The target was a MarR family transcriptional regulator from Pandoraea cepalis, annotated as EPS-associated and possibly represented here by a single domain. Its site spanned helices, strands and loops, mixing charged groups with nonpolar patches.

The target sequence was MPVESSAIQMDMTSFMQSRQAKTQEDTYFRVLRILHENPDLTQRELAERLGVSVGGVNYCLKALMDRGWVKMQNFANSKNKFGYVYVLTPRGISQKAALTSRFLKRKMEEYELLKAEIMALKKEVKDEQDGDFQGVVQ

The starting design, a minibinder of 92 residues, was SELEKEAEKAARAMIKYMLKNKDDPNPVAVYATKSKKLAKLAARKLKKLIKELGLNYTLAVTKSLKGKYYLYAYAGKNEALEEGFEKWLEED

A model of the two together, with the target as the first chain:
């Protein structure tokens, strides 16, 4: 017996406010995660990977740098050329680690809600088909 | 031995950067190369120098989607990063 999602409906106002805060945190985590392995991505490349605007990435990066989690760092390569990368600071590494389990938990909750909705829709479609074909059983 | 000289130069430059940036509350040194062999050699020399000098740094390496190896030195200790770094050093 699947449980209806009435609890979600009863908490809609609080859910929407909490959703905005969790969405911002999720965006911070996703940026930190990509940068940790790919410090040489441009803001445009980050935006493409995240499915958001370049302006949104720029705002996010500025926020992360203001918090001291990311910094723009000069580096030398083997050809003695200089470039700039966005690197996680030690504080940023710790924050990314702290955010990992929270992000996973939120995504698992989203998955369970979506799964329940899909199951309910499948039942509704099956019930309509069975009613439409009343003489066809077996 | 040119590869070893370059690796030594890179490792010493990373330590020099960290020591010169005392006013940075979260200092990080970065070295980049497309050569896995050079990255490993630099990482090993850096690890040796850090131990010899008694410095409290954590090392990490990533490989970017653009095919570059990034070697990092972070101030402080981080056990998860140390485990990943040591595993990477032991891979062929």
């Amino acid at each position: 017996m699947p449980v209806e999602s009435s609890a979600i409906q009863m908490d809609m106002t609080s859910f929407m406010q909490s959703r905005q805060a969790k969405t911002q945190e999720d965006t911070y985590f996703r940026v930190l995660r990509i940068l940790h392995e790919n410090p040489d991505l441009t803001q445009r490349e980050l935006a493409e990977r995240l499915g958001v605007s370049v302006g949104g990435v720029n705002y996010c990066l500025k926020a992360l740098m203001d918090r001291g989690w990311v910094k723009m760092q000069n580096f030398a390569n083997s050809k003695n050329k200089f470039g700039y990368v966005y690197v996680l600071t030690p504080r940023g590494i710790s924050q990314k680690a702290a955010l990992t389990s929270r992000f996973l938990k939120r995504k698992m909750e989203e998955y369970e809600l979506l799964k329940a909705e899909i199951m309910a829709l499948k039942k509704e479609v099956k019930d309509e088909q069975d009613g439409d074909f009343q003489g066809v059983v077996q | 031995s040119e590869l070893e000289k370059e690796a030594e130069k890179a490792a010493r430059a990373m330590i020099k950067y960290m020591l010169k940036n005392k006013d940075d509350p979260n200092p990080v040194a970065v070295y980049a190369t497309k050569s896995k062999k050079l990255a490993k050699l630099a990482a090993r020399k850096l690890k040796k120098l850090i131990k010899e000098l008694g410095l409290n740094y954590t090392l990490a390496v990533t490989k970017s989607l653009k095919g570059k190896y990034y070697l990092y030195a972070y101030a402080g200790k981080n056990e998860a990063l140390e485990e990943g770094f040591e595993k990477w050093l032991e891979e062929d």

Nothing was measured in a laboratory: all structures and outcomes were computed. Each variant was made from the best design so far, called the baseline, and compared with it.

The first variant put isoleucine in place of Tyr70, a residue on the binder's third strand that lay against the target's Pro39, Asp40 and Phe75 and hydrogen-bonded to Asp40. The predicted outcome for binding was a decline. The complex could not be modelled reliably, but isoleucine plausibly lacked both the broad ring and the hydroxyl that this patch accommodated.

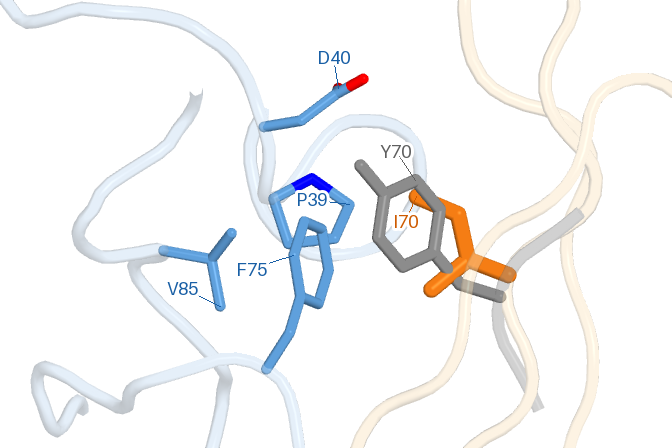
Isoleucine in place of Tyr70 near the target's Pro39, Asp40, Phe75 and Val85, with the old side chain gray, the new one orange and target residues blue. These views use one predicted model apiece and draw its polar contacts as dashes; only those that persist from model to model count as bonds in the text.

Next came arginine in place of Val30 and phenylalanine in place of Leu65. Val30, on the first strand, touched the target's Phe75, while Leu65, in a loop, met the target's Asn38 and Arg49 and bonded to Asn38 through its backbone. With both substitutions, predicted affinity fell. No dependable arrangement emerged; either larger side chain might have crowded the interface.

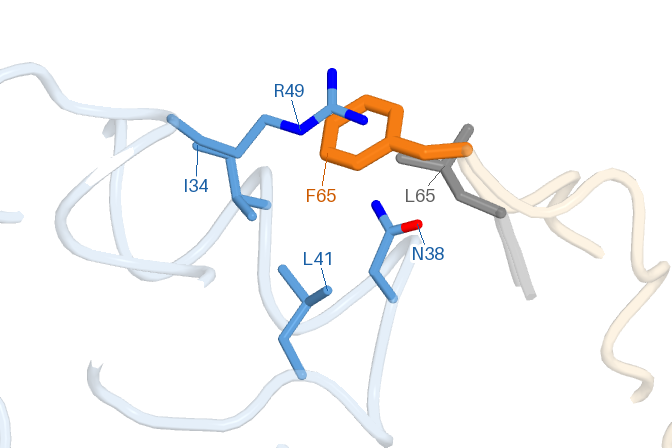
Phenylalanine in place of Leu65, with the target's Ile34, Asn38, Leu41 and Arg49.

Alanine was tried in place of Glu82, which sat in the binder's third helix without lasting contact with the target. Calculations indicated that this favored complex formation, and the variant became the baseline. Alanine made no steady contact either, so contacts did not explain the gain, although alanine generally suits helices.

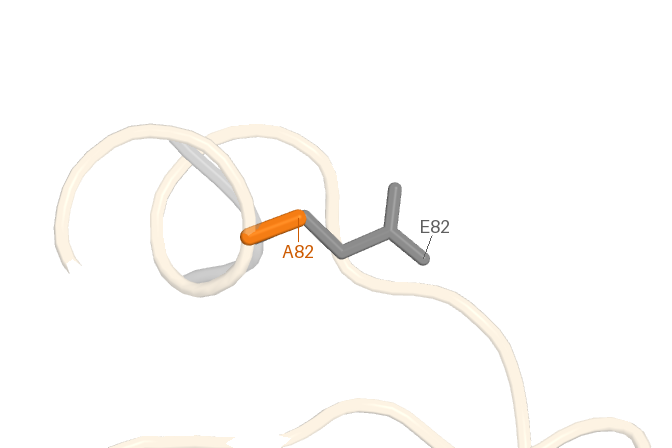
Alanine in place of Glu82, with no target residue near enough to draw.

Phenylalanine then went in place of Lys66, a loop residue that rested on the target's Asp40, hydrogen-bonded to its backbone and formed a salt bridge with the target's Glu45. This variant was predicted to bind far more loosely than the baseline. The ring only grazed the target's Arg49, and the binder's Asn26 and Leu65 lost contacts while its Thr62 and Lys68 gained others. An uncharged ring was probably a poor substitute for an amine in such acidic surroundings.

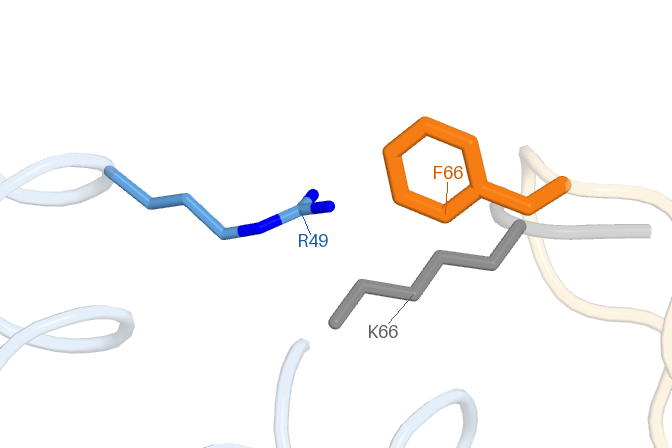
Phenylalanine in place of Lys66 near the target's Arg49, with the old binder laid onto the new pose.

Another variant had alanine in place of Ser64, which sat on the second strand, touching the target's Asn38 and hydrogen-bonding to its Asp40. The model suggested that binding would be compromised. Alanine merely brushed the target's Glu37, Asn38 and Asp40, and the binder's Asn26 lost its bond to the target's Arg91 backbone. Since alanine is serine without the hydroxyl, that group was the likely contributor.

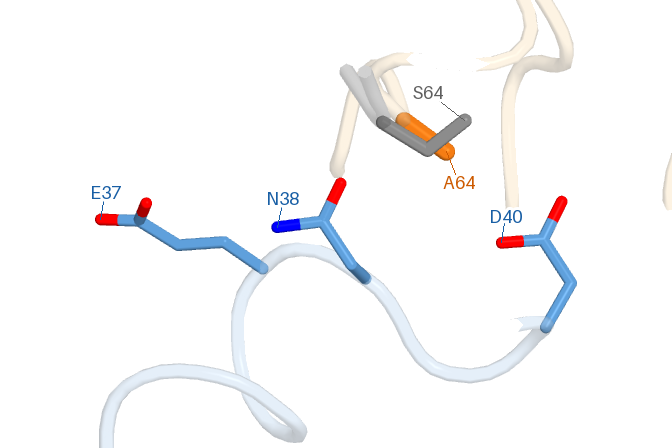
Alanine in place of Ser64, with the target's Glu37, Asn38 and Asp40.

On the same strand, serine was put in place of Ala60, which had no stable contact with the target. The computed outcome was an improvement, and the substitution was carried forward. Serine came just within reach of the target's His36. A small polar group may have suited that edge, but so faint a contact explained little.

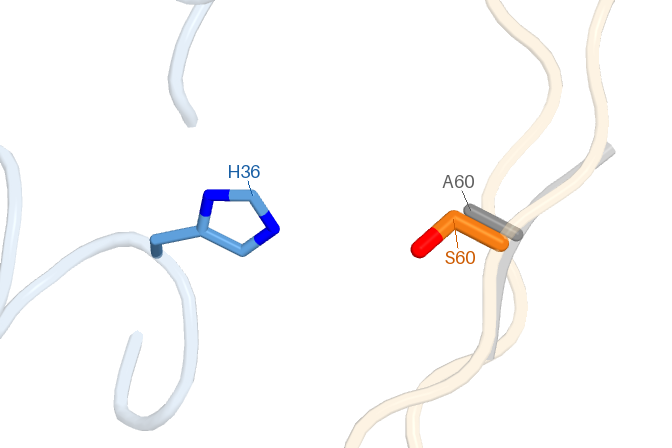
Serine in place of Ala60, with the target's His36.

Serine in place of Ala29 was combined with phenylalanine in place of Lys66. Ala29, on the first strand, skimmed the target's Gln73, and Lys66 still engaged the target's Asp40 and Glu45. Predicted affinity fell sharply. Serine made no steady contact, the ring lay against the target's Asp40 and Leu41 without lysine's polar bonds, and the binder's Val28 lost a backbone bond to Gln73. Because phenylalanine had caused a large drop alone, it was the likelier cause.

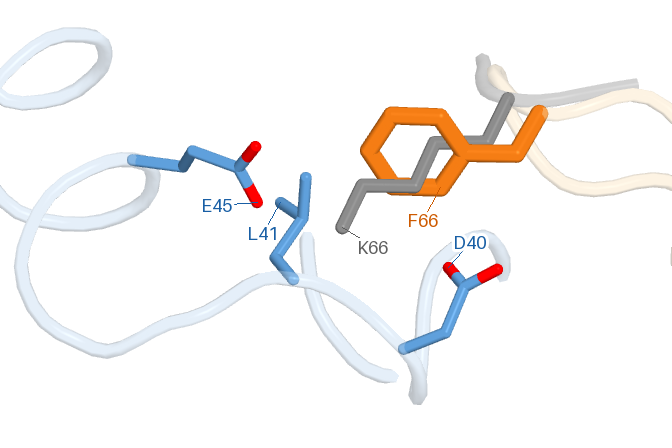
Phenylalanine in place of Lys66, with the target's Asp40, Leu41 and Glu45.

Glutamate was introduced in place of Leu65, the loop residue lying against the target's Asn38 and Arg49. Calculations indicated that this disfavored complex formation. Glutamate kept the Asn38 contacts and formed a salt bridge with Arg49, but the binder's Thr62 lost its bond to the backbone of the target's Glu37. The new charge pair may not have repaid the cost of bringing an acid toward an already acidic region.

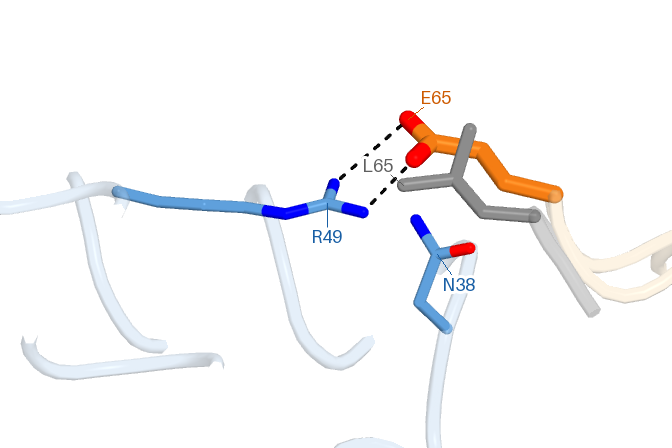
Glutamate in place of Leu65, with the target's Asn38 and Arg49.

Glycine in place of Ser64 removed the side chain that met the target's Asn38 and bonded to its Asp40. The variant was predicted to be looser than the baseline. Glycine only grazed the target's Glu37 and Asn38; the binder's Val28, Lys66 and Tyr70 lost packing, while its Lys68 and Tyr72 gained contacts. As with alanine, the missing hydroxyl was the probable reason.

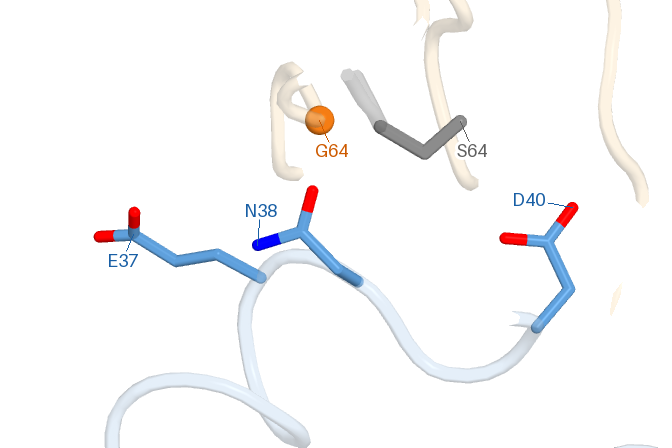
Glycine in place of Ser64, with the target's Glu37, Asn38 and Asp40.

The third strand received glycine in place of Lys68 and phenylalanine in place of Tyr72. Lys68 had lightly touched the target's Asp40, and Tyr72 its His36, Pro39 and Val87. Together, the substitutions were expected to compromise binding. Phenylalanine settled against Pro39 and Val87, but glycine made no steady contact, and the binder's Val28 and Thr62 lost interactions. Glycine may have loosened the strand, though the two effects could not be separated.

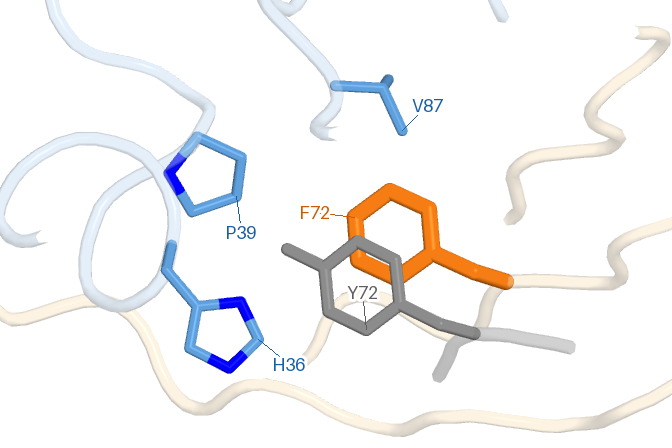
Phenylalanine in place of Tyr72, with the target's His36, Pro39 and Val87.

Tryptophan was put in place of Glu6, a first-helix residue with no persistent target contact. The predicted outcome was a decline. Tryptophan found no steady partner either, and the binder's Val28 came away from the target's Lys71. The contacts offered no direct explanation.

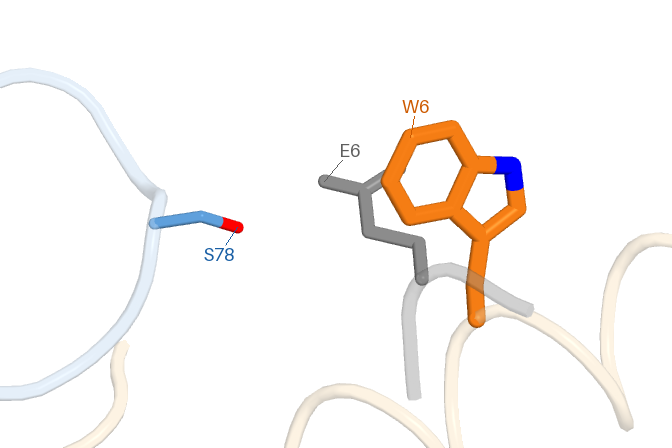
Tryptophan in place of Glu6, with the target's Ser78.

Arginine in place of Asn26 was paired with methionine in place of Tyr70. Asn26, in a loop, hydrogen-bonded to the target's Gly68, Lys71 and Arg91 and nestled against its Thr89, Pro90 and Arg91; Tyr70 met the target's Pro39, Asp40 and Phe75. Predicted affinity fell steeply, and no trustworthy complex was obtained. Arginine might have been repelled by Arg91, and methionine lacked tyrosine's ring and hydroxyl, but neither could be singled out.

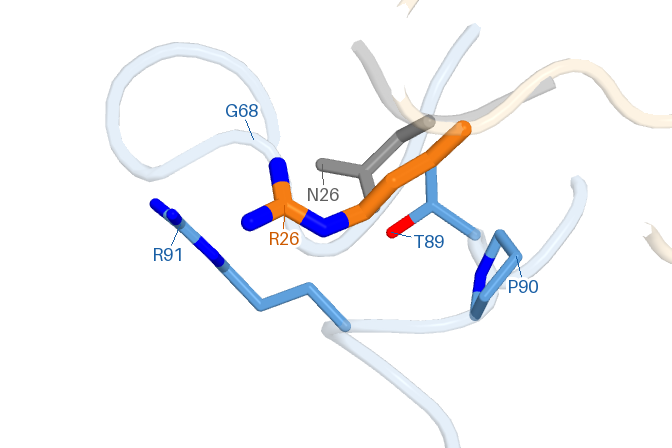
Arginine in place of Asn26, with the target's Gly68, Thr89, Pro90 and Arg91.

Asparagine went in place of Tyr17, a first-helix residue that by then only brushed the target's Gln73. Calculations indicated that this disfavored complex formation. Asparagine kept a similarly faint contact, while the binder's Val28 lost its backbone bond to Gln73. The larger ring may have supported the neighboring structure.

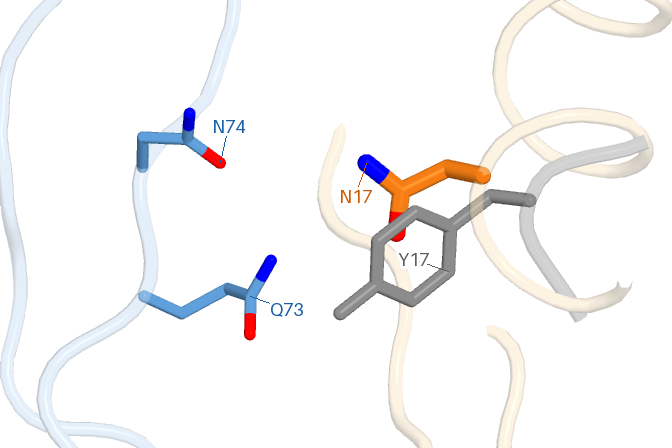
Asparagine in place of Tyr17, with the target's Gln73 and Asn74.

Leucine in place of Val30 came with histidine in place of Thr62. Val30 grazed the target's Gln73 and Val87, and Thr62, on the second strand, touched the target's Glu37 and bonded to its backbone. The variant was predicted to be looser than the baseline. Leucine reached the target's Phe75 and made a backbone bond with its Ala76; histidine touched the target's His36 and Glu37 but hydrogen-bonded to His36 instead. These new contacts did not explain the decline, although both discarded residues were beta-branched, a shape that favors strands.

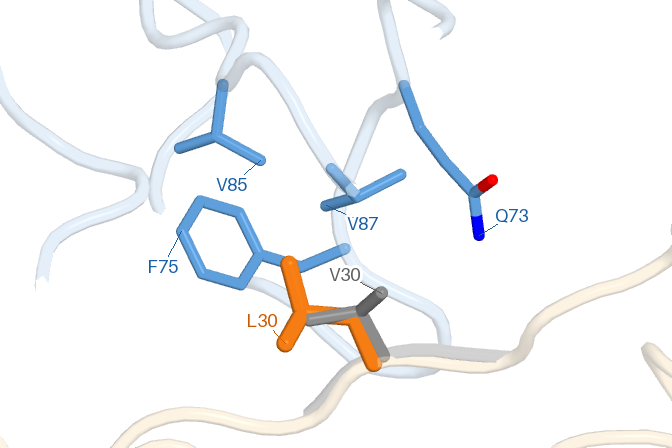
Leucine in place of Val30, with the target's Gln73, Phe75, Val85 and Val87.

Asparagine in place of Pro27 was tried with threonine in place of Lys68. Pro27, in a loop, lightly touched the target's Lys71 and Pro90, as Lys68 did its Asp40. The model suggested that binding would be improved, and both substitutions entered the baseline. The new residues touched the same partners just as lightly. However, the binder's Tyr17 gained a hydrogen bond to Lys71 and its Asn26 one to the target's Thr89, while Asn26 released Lys71 and Pro90 and the binder's Asp24 lost its salt bridge to Lys71. Removing proline may have let the loop resettle, but neither substitution was tested alone.

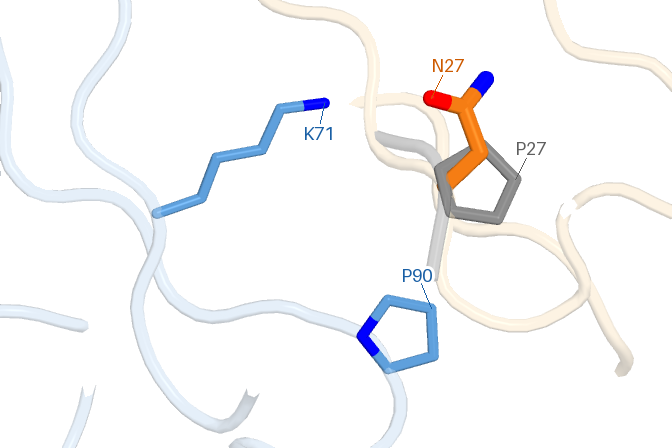
Asparagine in place of Pro27, with the target's Lys71 and Pro90.

Aspartate was then put in place of Asn26, which hydrogen-bonded to the target's Thr89 and the backbones of its Gly68 and Arg91. The computed outcome was a decline. Aspartate still touched Thr89 and formed a salt bridge with Arg91, but those hydrogen bonds vanished, as did the one from the binder's Tyr17 to the target's Lys71. The site probably preferred an amide, which can donate hydrogen bonds as well as accept them.

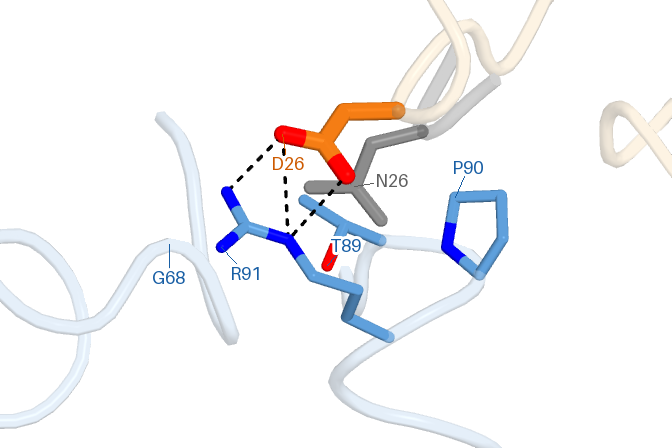
Aspartate in place of Asn26, with the target's Gly68, Thr89, Pro90 and Arg91.

Threonine went in place of Tyr31, a first-strand residue without lasting target contact. Predicted affinity held about level, and the baseline was retained. Threonine also stayed uninvolved, while the binder's Val30 shifted from the target's Val87 to its Gln73. This side chain seemed to matter little to the interface.

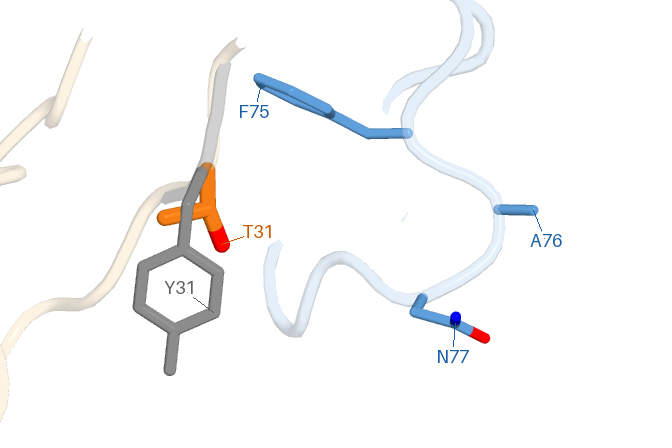
Threonine in place of Tyr31, with the target's Phe75, Ala76 and Asn77.

Valine was tried in place of Ser64, the partner of the target's Asn38 and Asp40. Calculations indicated that this disfavored complex formation. Valine leaned on the target's Pro39, while the binder's Leu65 lost its hold on Asn38 and its Lys66 lost the bond to the Asp40 backbone. Like alanine and glycine, valine had no hydroxyl for Asp40, and its bulk may also have displaced the loop.

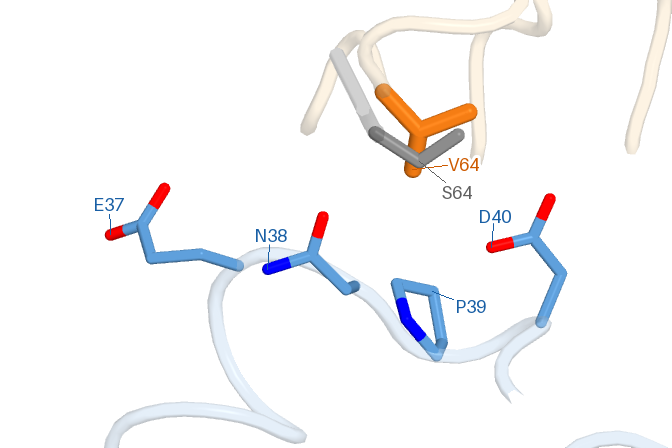
Valine in place of Ser64, with the target's Glu37, Asn38, Pro39 and Asp40.

The best design overall carried alanine in place of Glu82, serine in place of Ala60, asparagine in place of Pro27 and threonine in place of Lys68. It was predicted to bind far better than the start, with a confidently modelled interface.

Its sequence was SELEKEAEKAARAMIKYMLKNKDDPNNVAVYATKSKKLAKLAARKLKKLIKELGLNYTLSVTKSLKGTYYLYAYAGKNEALAEGFEKWLEED

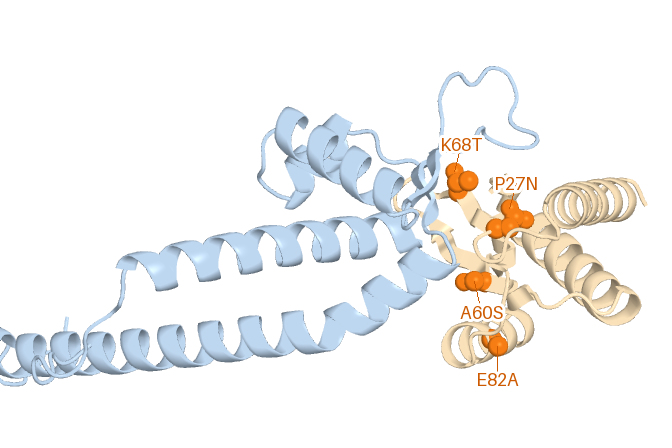
The final complex, with the target pale blue, the binder pale orange and the side chains that differ from the start as orange spheres.

The predictions favored a binder that met the target's Asp40 region with a small hydroxyl at position 64, a lysine at 66 that also reached the target's Glu45, and a tyrosine at 70 that supplied both ring packing and a hydrogen bond. The binder's Thr62 and Leu65 flanked this cluster, against the target's Glu37 and Asn38. Elsewhere, the predictions favored a neutral amide at binder position 26 for the target's Gly68, Thr89 and Arg91, and a tyrosine at 17, which ended up bonded to the target's Lys71. The binder's Val28, Val30, Tyr72 and Tyr74 completed the packing against the target's Lys71, Val87, Thr89, Pro90 and Ile93, though none was varied alone.

The predictions argued against removing the hydroxyl at binder position 64, the charge at 66 or the tyrosine at 70, and against acids at 26 or 65, even when these made salt bridges. The predicted gains came from the margins of the interface and beyond, with the central side chains left intact.